# Reshaping a minibinder for galactosyldiacylglycerol synthase

The target is a bacterial galactosyldiacylglycerol synthase.

Target sequence: MIQLYDKETGASLGAITEEQLQFLADQLEEESPQDQDYYINEPTLDAFEEAGADPALVALLRKALGEREEMEIRWAQS

Starting binder: QQWRPDAEGRLRPYYDLADPRSRRRLVDFVVRNLGRAATERSVARVMRRLEALAPDGYVTLQMAARAARDVRRQ

Predicted starting complex, target first:
């Protein structure tokens, strides 16, 4: 089980599957994969939908973003 | 093509600056990230920054979103 967290607040955003994490990694990883931090904003989530992301994953991330313009999230194996 | 065209075998969604269609999609994404700050000048500034950050021509969503944010702040 993979747990997502808001990096700035430390709040738990919920659990995701390994397939959902792989999608995030495929879309967002840079040359330095040691970091497990992802920058998320509304245009990024829109791009996820266009790329065929799991609707549950997108919905979770949109809810987590809420009213903010952007957030950073991180994941941890539980 | 592999996950990254130049070095790694991992599958990654890249914008290829040398491909006009891929570049257009990247520009559209940059415009959306700039929001109200989007002008021909600000878009050009983001694109110049991305070209400098990715001399191999491959730009990720993460790179583009962060570059647009940095330009907005200036």
């Amino acid at each position: 089980m993979i747990q997502l967290y808001d990096k700035e607040t430390g709040a738990s955003l919920g659990a995701i599957t390994e397939e959902q994490l792989q999608f995030l990694a495929d879309q967002l990883e840079e040359e330095s994969p040691q970091d497990q931090d992802y920058y998320i904003n509304e245009p990024t989530l829109d791009a996820f939908e266009e790329a065929g992301a799991d609707p549950a994953l997108v919905a979770l991330l949109r809810k987590a973003l809420g009213e903010r313009e952007e957030m950073e999230i991180r994941w941890a194996q539980s | 093509q592999q996950w990254r065209p130049d070095a790694e075998g991992r599958l990654r969604p890249y914008y290829d600056l040398a491909d006009p269609r891929s570049r257009r999609r990247l520009v559209d994404f940059v415009v959306r990230n700039l929001g109200r700050a989007a002008t021909e000048r600000s878009v050009a500034r983001v694109m110049r920054r991305l070209e400098a950050l990715a001399p191999d021509g491959y730009v990720t969503l993460q790179m583009a979103a962060r570059a647009a944010r940095d330009v907005r702040r200036q």

Every structure and outcome here reflects how a prediction model sees the interface, and none comes from a laboratory measurement.

## 1. Arg12Met + Phe29Lys

Binder Arg12, in strand 2, rests against target Glu29 and hydrogen-bonds to its backbone. Binder Phe29, in helix 1, covers target Pro43 and Thr44.

Predicted affinity is far lower than for the starting design, which remains the incumbent, the best design so far. The variant cannot be placed reliably on the target. Methionine lacks arginine's hydrogen-bond donors and lysine brings charge to a largely nonpolar patch, so either could be responsible.

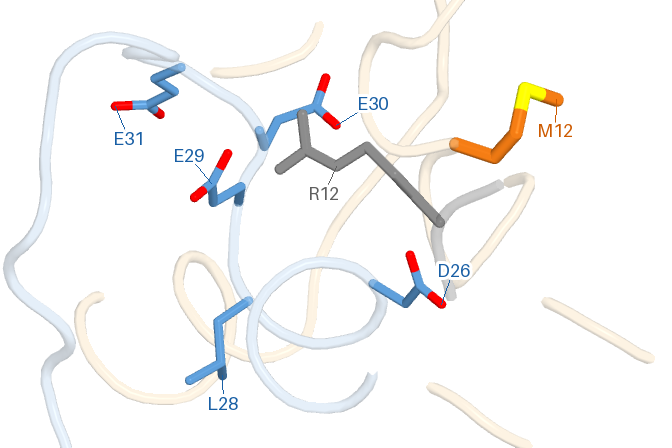
Arg12Met, with the old side chain in gray, the new one in orange, and target Asp26, Leu28, Glu29, Glu30 and Glu31 in blue. Here and below, any dashes link polar atoms that lie close in one sampled model; the text follows the consensus of the predictions, so the two can differ.

## 2. Arg12Ala + Gln62Leu

Binder Arg12 bonds to the backbone of target Glu29, while Gln62, in binder helix 3, lies against target Tyr39 and bonds to its backbone.

Predicted affinity decreases sharply, and the binding geometry becomes uncertain. Neither new side chain can form hydrogen bonds, which suggests that at least one of these backbone links matters.

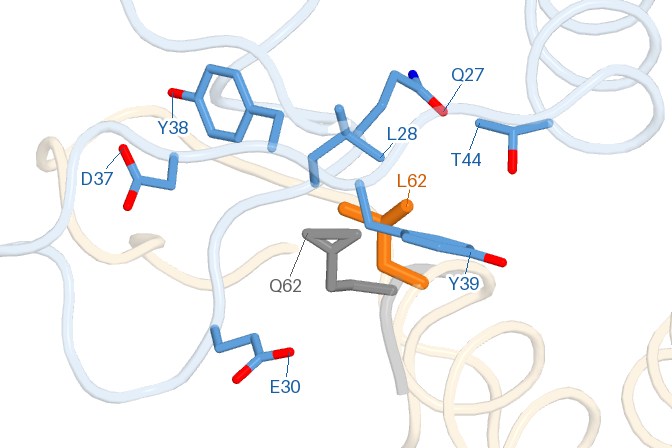
Gln62Leu, superimposed on the incumbent's pose, near target Leu28, Glu30 and Tyr39.

## 3. Arg36Gln

Arg36 sits in a binder loop and has no lasting contact with the target.

Predicted affinity is essentially unchanged, so the incumbent stays. Glutamine finds no partner either, which probably explains why the charge is dispensable.

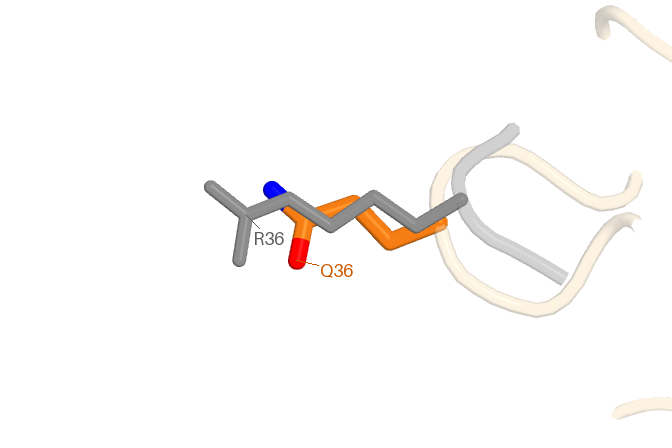
Arg36Gln, with no target residue near enough to show.

## 4. Thr60Ser + Leu61Lys

Thr60, in binder strand 3, only grazes target Glu30. Its neighbor Leu61, in helix 3, nestles against target Ala47 and Phe48.

This variant has lower predicted affinity, and its contacts cannot be trusted. A charged lysine on a hydrophobic patch is the likelier cause, although serine's effect is not separated.

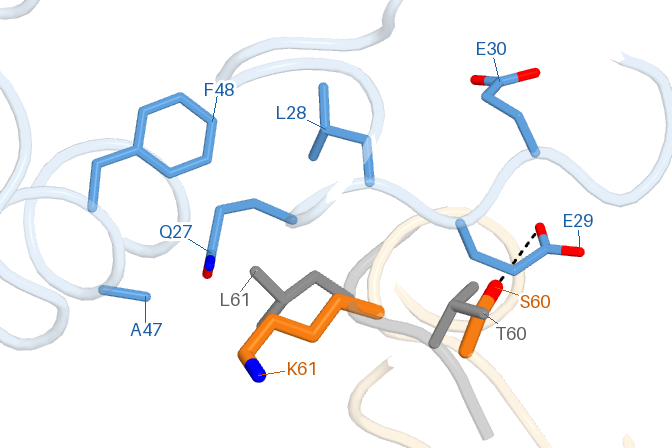
Thr60Ser + Leu61Lys near target Glu30, Ala47 and Phe48.

## 5. Arg73Lys

Arg73, near the end of binder helix 3, forms a salt bridge with target Glu70.

Predicted affinity holds about steady, and the mutation is not kept. Lysine only just reaches that glutamate, so either the bridge contributes little or a nearby positive charge suffices.

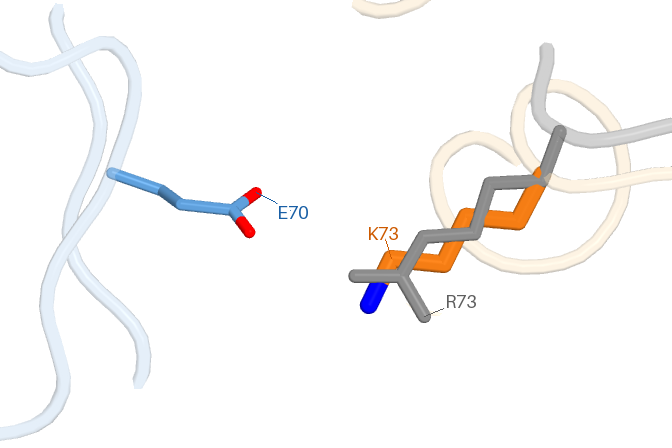
Arg73Lys beside target Glu70.

## 6. Arg32Glu + Leu61Tyr

Arg32, in binder helix 1, leans on target Pro43 and pairs with target Asp46. Binder Leu61 meets target Ala47 and Phe48.

Predicted affinity decreases, with no dependable placement of the binder. Glutamate may repel the target aspartate, and tyrosine may be too bulky or polar for leucine's site.

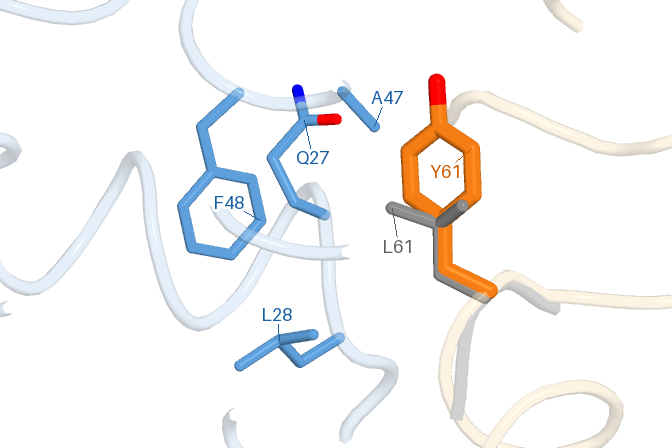
Leu61Tyr among target Gln27, Leu28, Ala47 and Phe48.

## 7. Arg10Glu + Leu61Gly + Arg69Leu

Binder Arg10, in strand 2, pairs with target Glu29. In binder helix 3, Leu61 touches target Ala47 and Phe48, and Arg69 lies along target Tyr39 while bridging to target Glu70.

Predicted affinity is much lower, and no clear binding mode emerges. The mutations remove two arginines facing acidic residues along with a hydrophobic side chain, and glycine may also loosen the helix. Their individual costs are unknown.

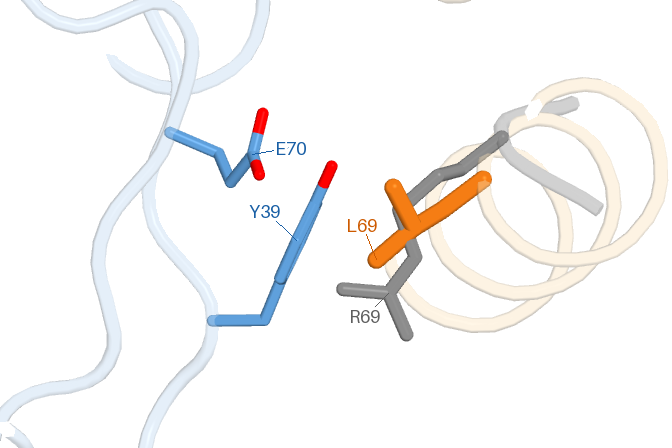
Arg69Leu next to target Tyr39 and Glu70.

## 8. Trp3Leu + Asn33Ser + Arg36Gln

Asn33, in binder helix 1, hydrogen-bonds to target Asn41 and touches target Pro43. Binder Trp3, in strand 1, and loop residue Arg36 make no persistent target contact.

Predicted affinity increases, and all three mutations enter the incumbent. Ser33 keeps the hydrogen bond but leaves the proline, Leu3 and Gln36 stay off the target, and binder Arg72 gains a salt bridge to target Glu69. Since Arg36Gln alone is neutral, the gain plausibly comes from serine's more compact fit or an indirect effect of Leu3.

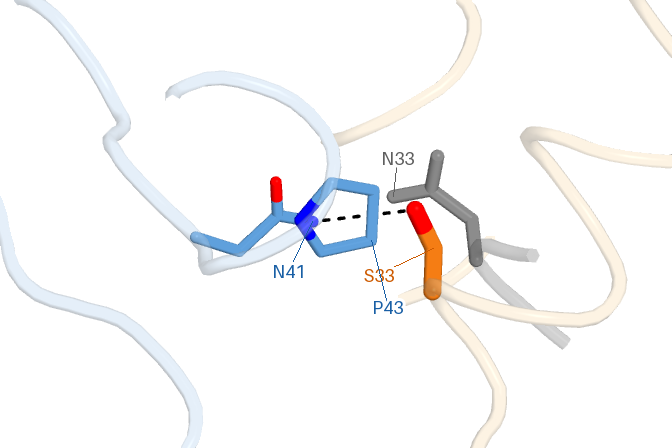
Asn33Ser beside target Asn41 and Pro43.

## 9. Pro13Thr + Glu40Arg

Pro13, in binder strand 2, rests on target Gln27. Glu40, in binder helix 2, has no regular target partner.

There is little change in predicted affinity, and neither mutation is adopted. Thr13 hydrogen-bonds to target Gln27 through both backbone and side chain, while Arg40 remains unengaged. Binder Gln1 and Arg10 also pick up target Ala47 and Asp26, respectively. These added contacts leave the flat result unexplained.

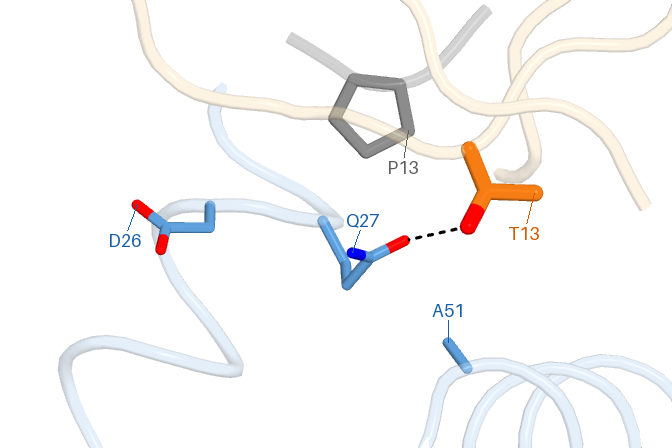
Pro13Thr near target Asp26, Gln27 and Ala51.

## 10. Arg32Phe + Arg72Ala

Binder Arg32 touches target Pro43 and pairs with target Asp46. Arg72, in binder helix 3, bridges to target Glu69 and Glu70.

Predicted affinity is lower than the incumbent's. Phe32 preserves the proline contact, but Ala72 no longer engages the target. Losing the salt bridges at one or both positions is the probable cost.

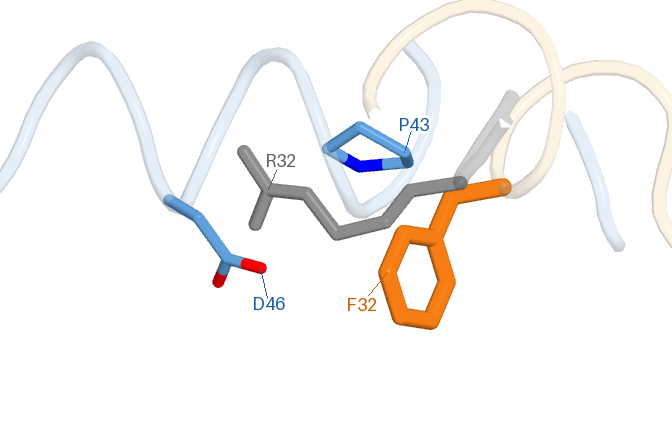
Arg32Phe with target Pro43 and Asp46.

## 11. Ala65Lys + Arg66Glu + Arg72Lys

All three positions lie in binder helix 3. Ala65 brushes target Asn41 and Thr44, Arg66 lies against target Tyr39, and Arg72 pairs with target Glu69 and Glu70.

Predicted affinity decreases greatly, and the binder's position is unresolved. Lys65 may crowd a tight site with a charged group, and Glu66 may be repelled by the acidic target surface. Lys72 at least conserves its charge.

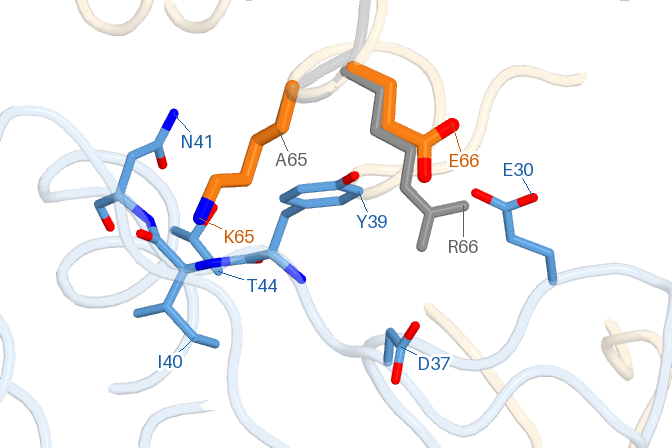
Ala65Lys + Arg66Glu, overlaid on the incumbent's pose, near target Glu30, Tyr39, Asn41 and Thr44.

## 12. Pro13Thr + Ala65Val

Binder Pro13 contacts target Gln27, and binder Ala65 scarcely reaches target Asn41 and Thr44.

Predicted affinity is higher, making this variant the incumbent. Thr13 again hydrogen-bonds to target Gln27, and Val65 fits against target Tyr39 and Asn41. Binder Arg25 gains a salt bridge to target Glu50, and binder Leu61 gains contact with target Phe48. Because Pro13Thr brings no benefit in variant 9, valine's fuller packing is the likelier cause, though it is not tested alone.

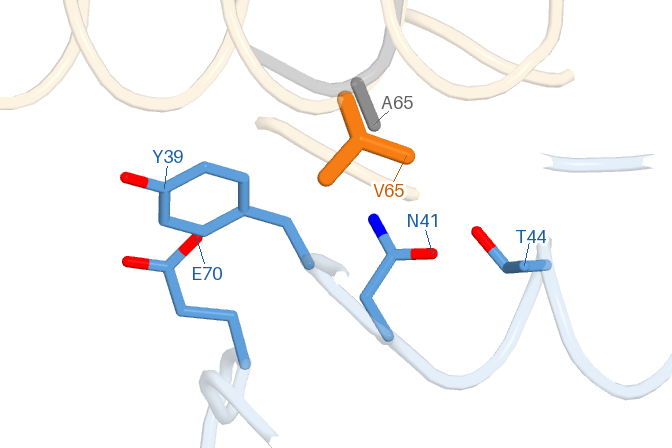
Ala65Val among target Tyr39, Asn41, Thr44 and Glu70.

## 13. Pro5Leu

Pro5 lies in binder strand 1, without sustained contact with the target.

Predicted affinity increases greatly, and the mutation is carried forward. Leu5 does not engage the target either. Elsewhere, binder Arg72 settles against target Glu69 and binder Arg73 pairs with target Glu72, while binder Gln62 releases target Tyr39 and binder Arg12 loses its packing against target Asp26. These shifts do not readily explain so large a gain. Leucine restores a backbone NH that proline lacks, so it may steady the binder's sheet.

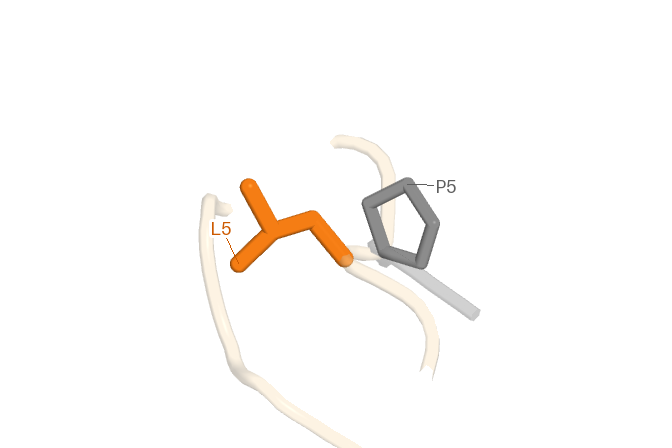
Pro5Leu, with no target residue within drawing range.

## 14. Val65Leu + Ala67Val

In binder helix 3, Val65 now contacts target Tyr39, while Ala67 has no consistent target contact.

The pair gives higher predicted affinity, and both mutations are kept. Leu65 spans target Tyr39 and Thr44, although binder Phe29 loses its contact with that threonine. The longer side chain probably fills this site better. Val67 stays off the interface but could contribute through the binder's fold.

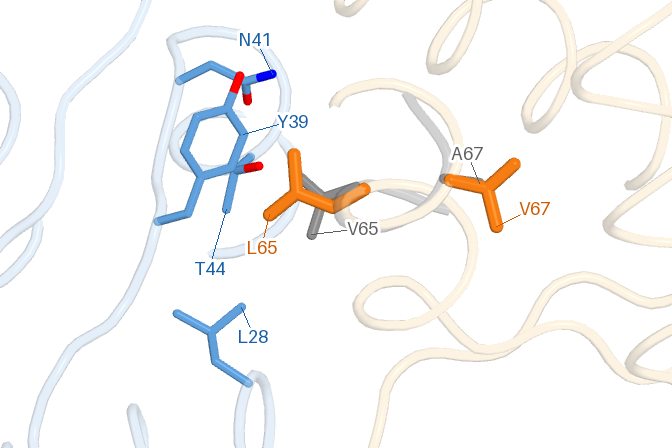
Val65Leu + Ala67Val, with target Leu28, Tyr39, Asn41 and Thr44.

## 15. Phe29Met

Phe29, in binder helix 1, sits against target Pro43.

With this single mutation, predicted affinity is far lower and the complex is poorly defined. Methionine is also hydrophobic, so the site seems to need phenylalanine's shape as well. Flat aromatic rings often stack well on proline.

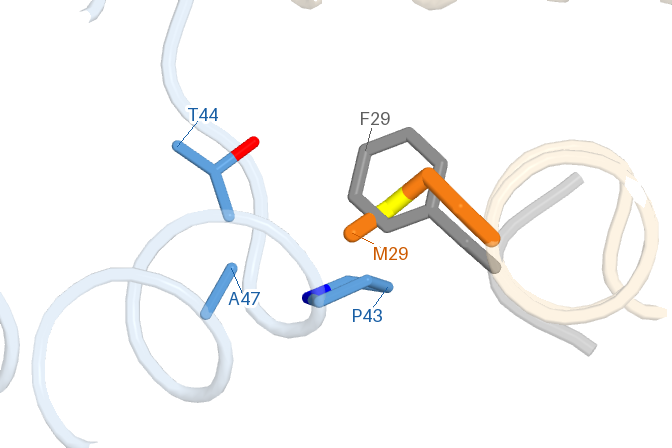
Phe29Met near target Pro43, Thr44 and Ala47.

## 16. Phe29Trp + Gln36Tyr + Leu61Glu

Binder Phe29 covers target Pro43, binder loop residue Gln36 skims target Glu69, and binder Leu61 meets target Ala47 and Phe48.

Predicted affinity decreases steeply, leaving no reliable contacts to inspect. Glutamate probably suits the hydrophobic patch poorly, and tryptophan, though aromatic, may be too large. A contribution from Tyr36 cannot be excluded.

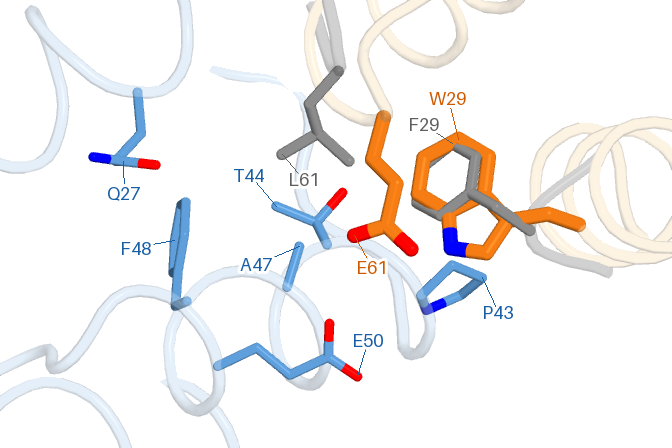
Phe29Trp + Leu61Glu near target Pro43, Thr44, Ala47 and Phe48.

## The final design

The best design overall is variant 14, whose predicted affinity is far higher than the starting binder's and whose interface is confidently modelled. It carries Trp3Leu + Pro5Leu + Pro13Thr + Asn33Ser + Arg36Gln + Ala65Leu + Ala67Val.

Final binder: QQLRLDAEGRLRTYYDLADPRSRRRLVDFVVRSLGQAATERSVARVMRRLEALAPDGYVTLQMALRVARDVRRQ

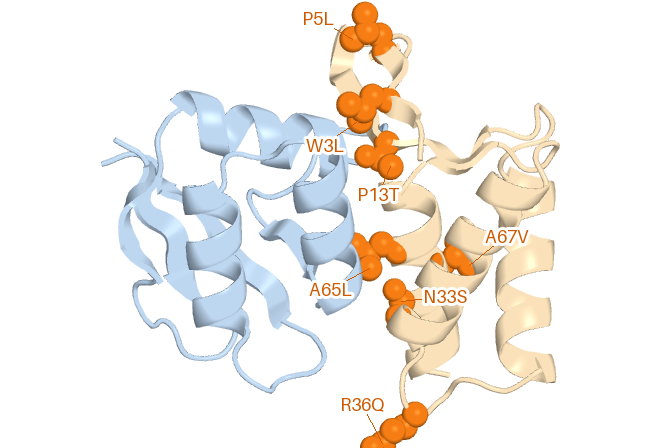
The final complex, with the target in pale blue, the binder in pale orange and the side chains changed from the start as orange spheres.

## What this target wants from a binder

The predictions favor a closely fitted hydrophobic center: binder Phe29 on target Pro43, binder Leu61 on target Ala47 and Phe48, and binder Leu65 on target Tyr39 and Thr44. Evidence is clearest for Phe29, the only one of these mutated alone.

Around that center, they favor hydrogen-bonding side chains, with binder Arg12 reaching the target backbone at Asp26 and Glu29, and the small binder residues Thr13 and Ser33 meeting target Gln27 and Asn41. Binder arginines 25, 32, 66, 69 and 72 complement the target's acidic Glu50, Asp46, Glu30, Glu72 and Glu69/Glu70, respectively. Away from the interface, leucine is strongly preferred to proline at binder position 5.

The changes to avoid are those found in variants with lower predicted affinity: adding charge to the hydrophobic center, replacing binder Phe29, Leu61 or Arg12, and removing or reversing positive charges that face the target's acidic residues.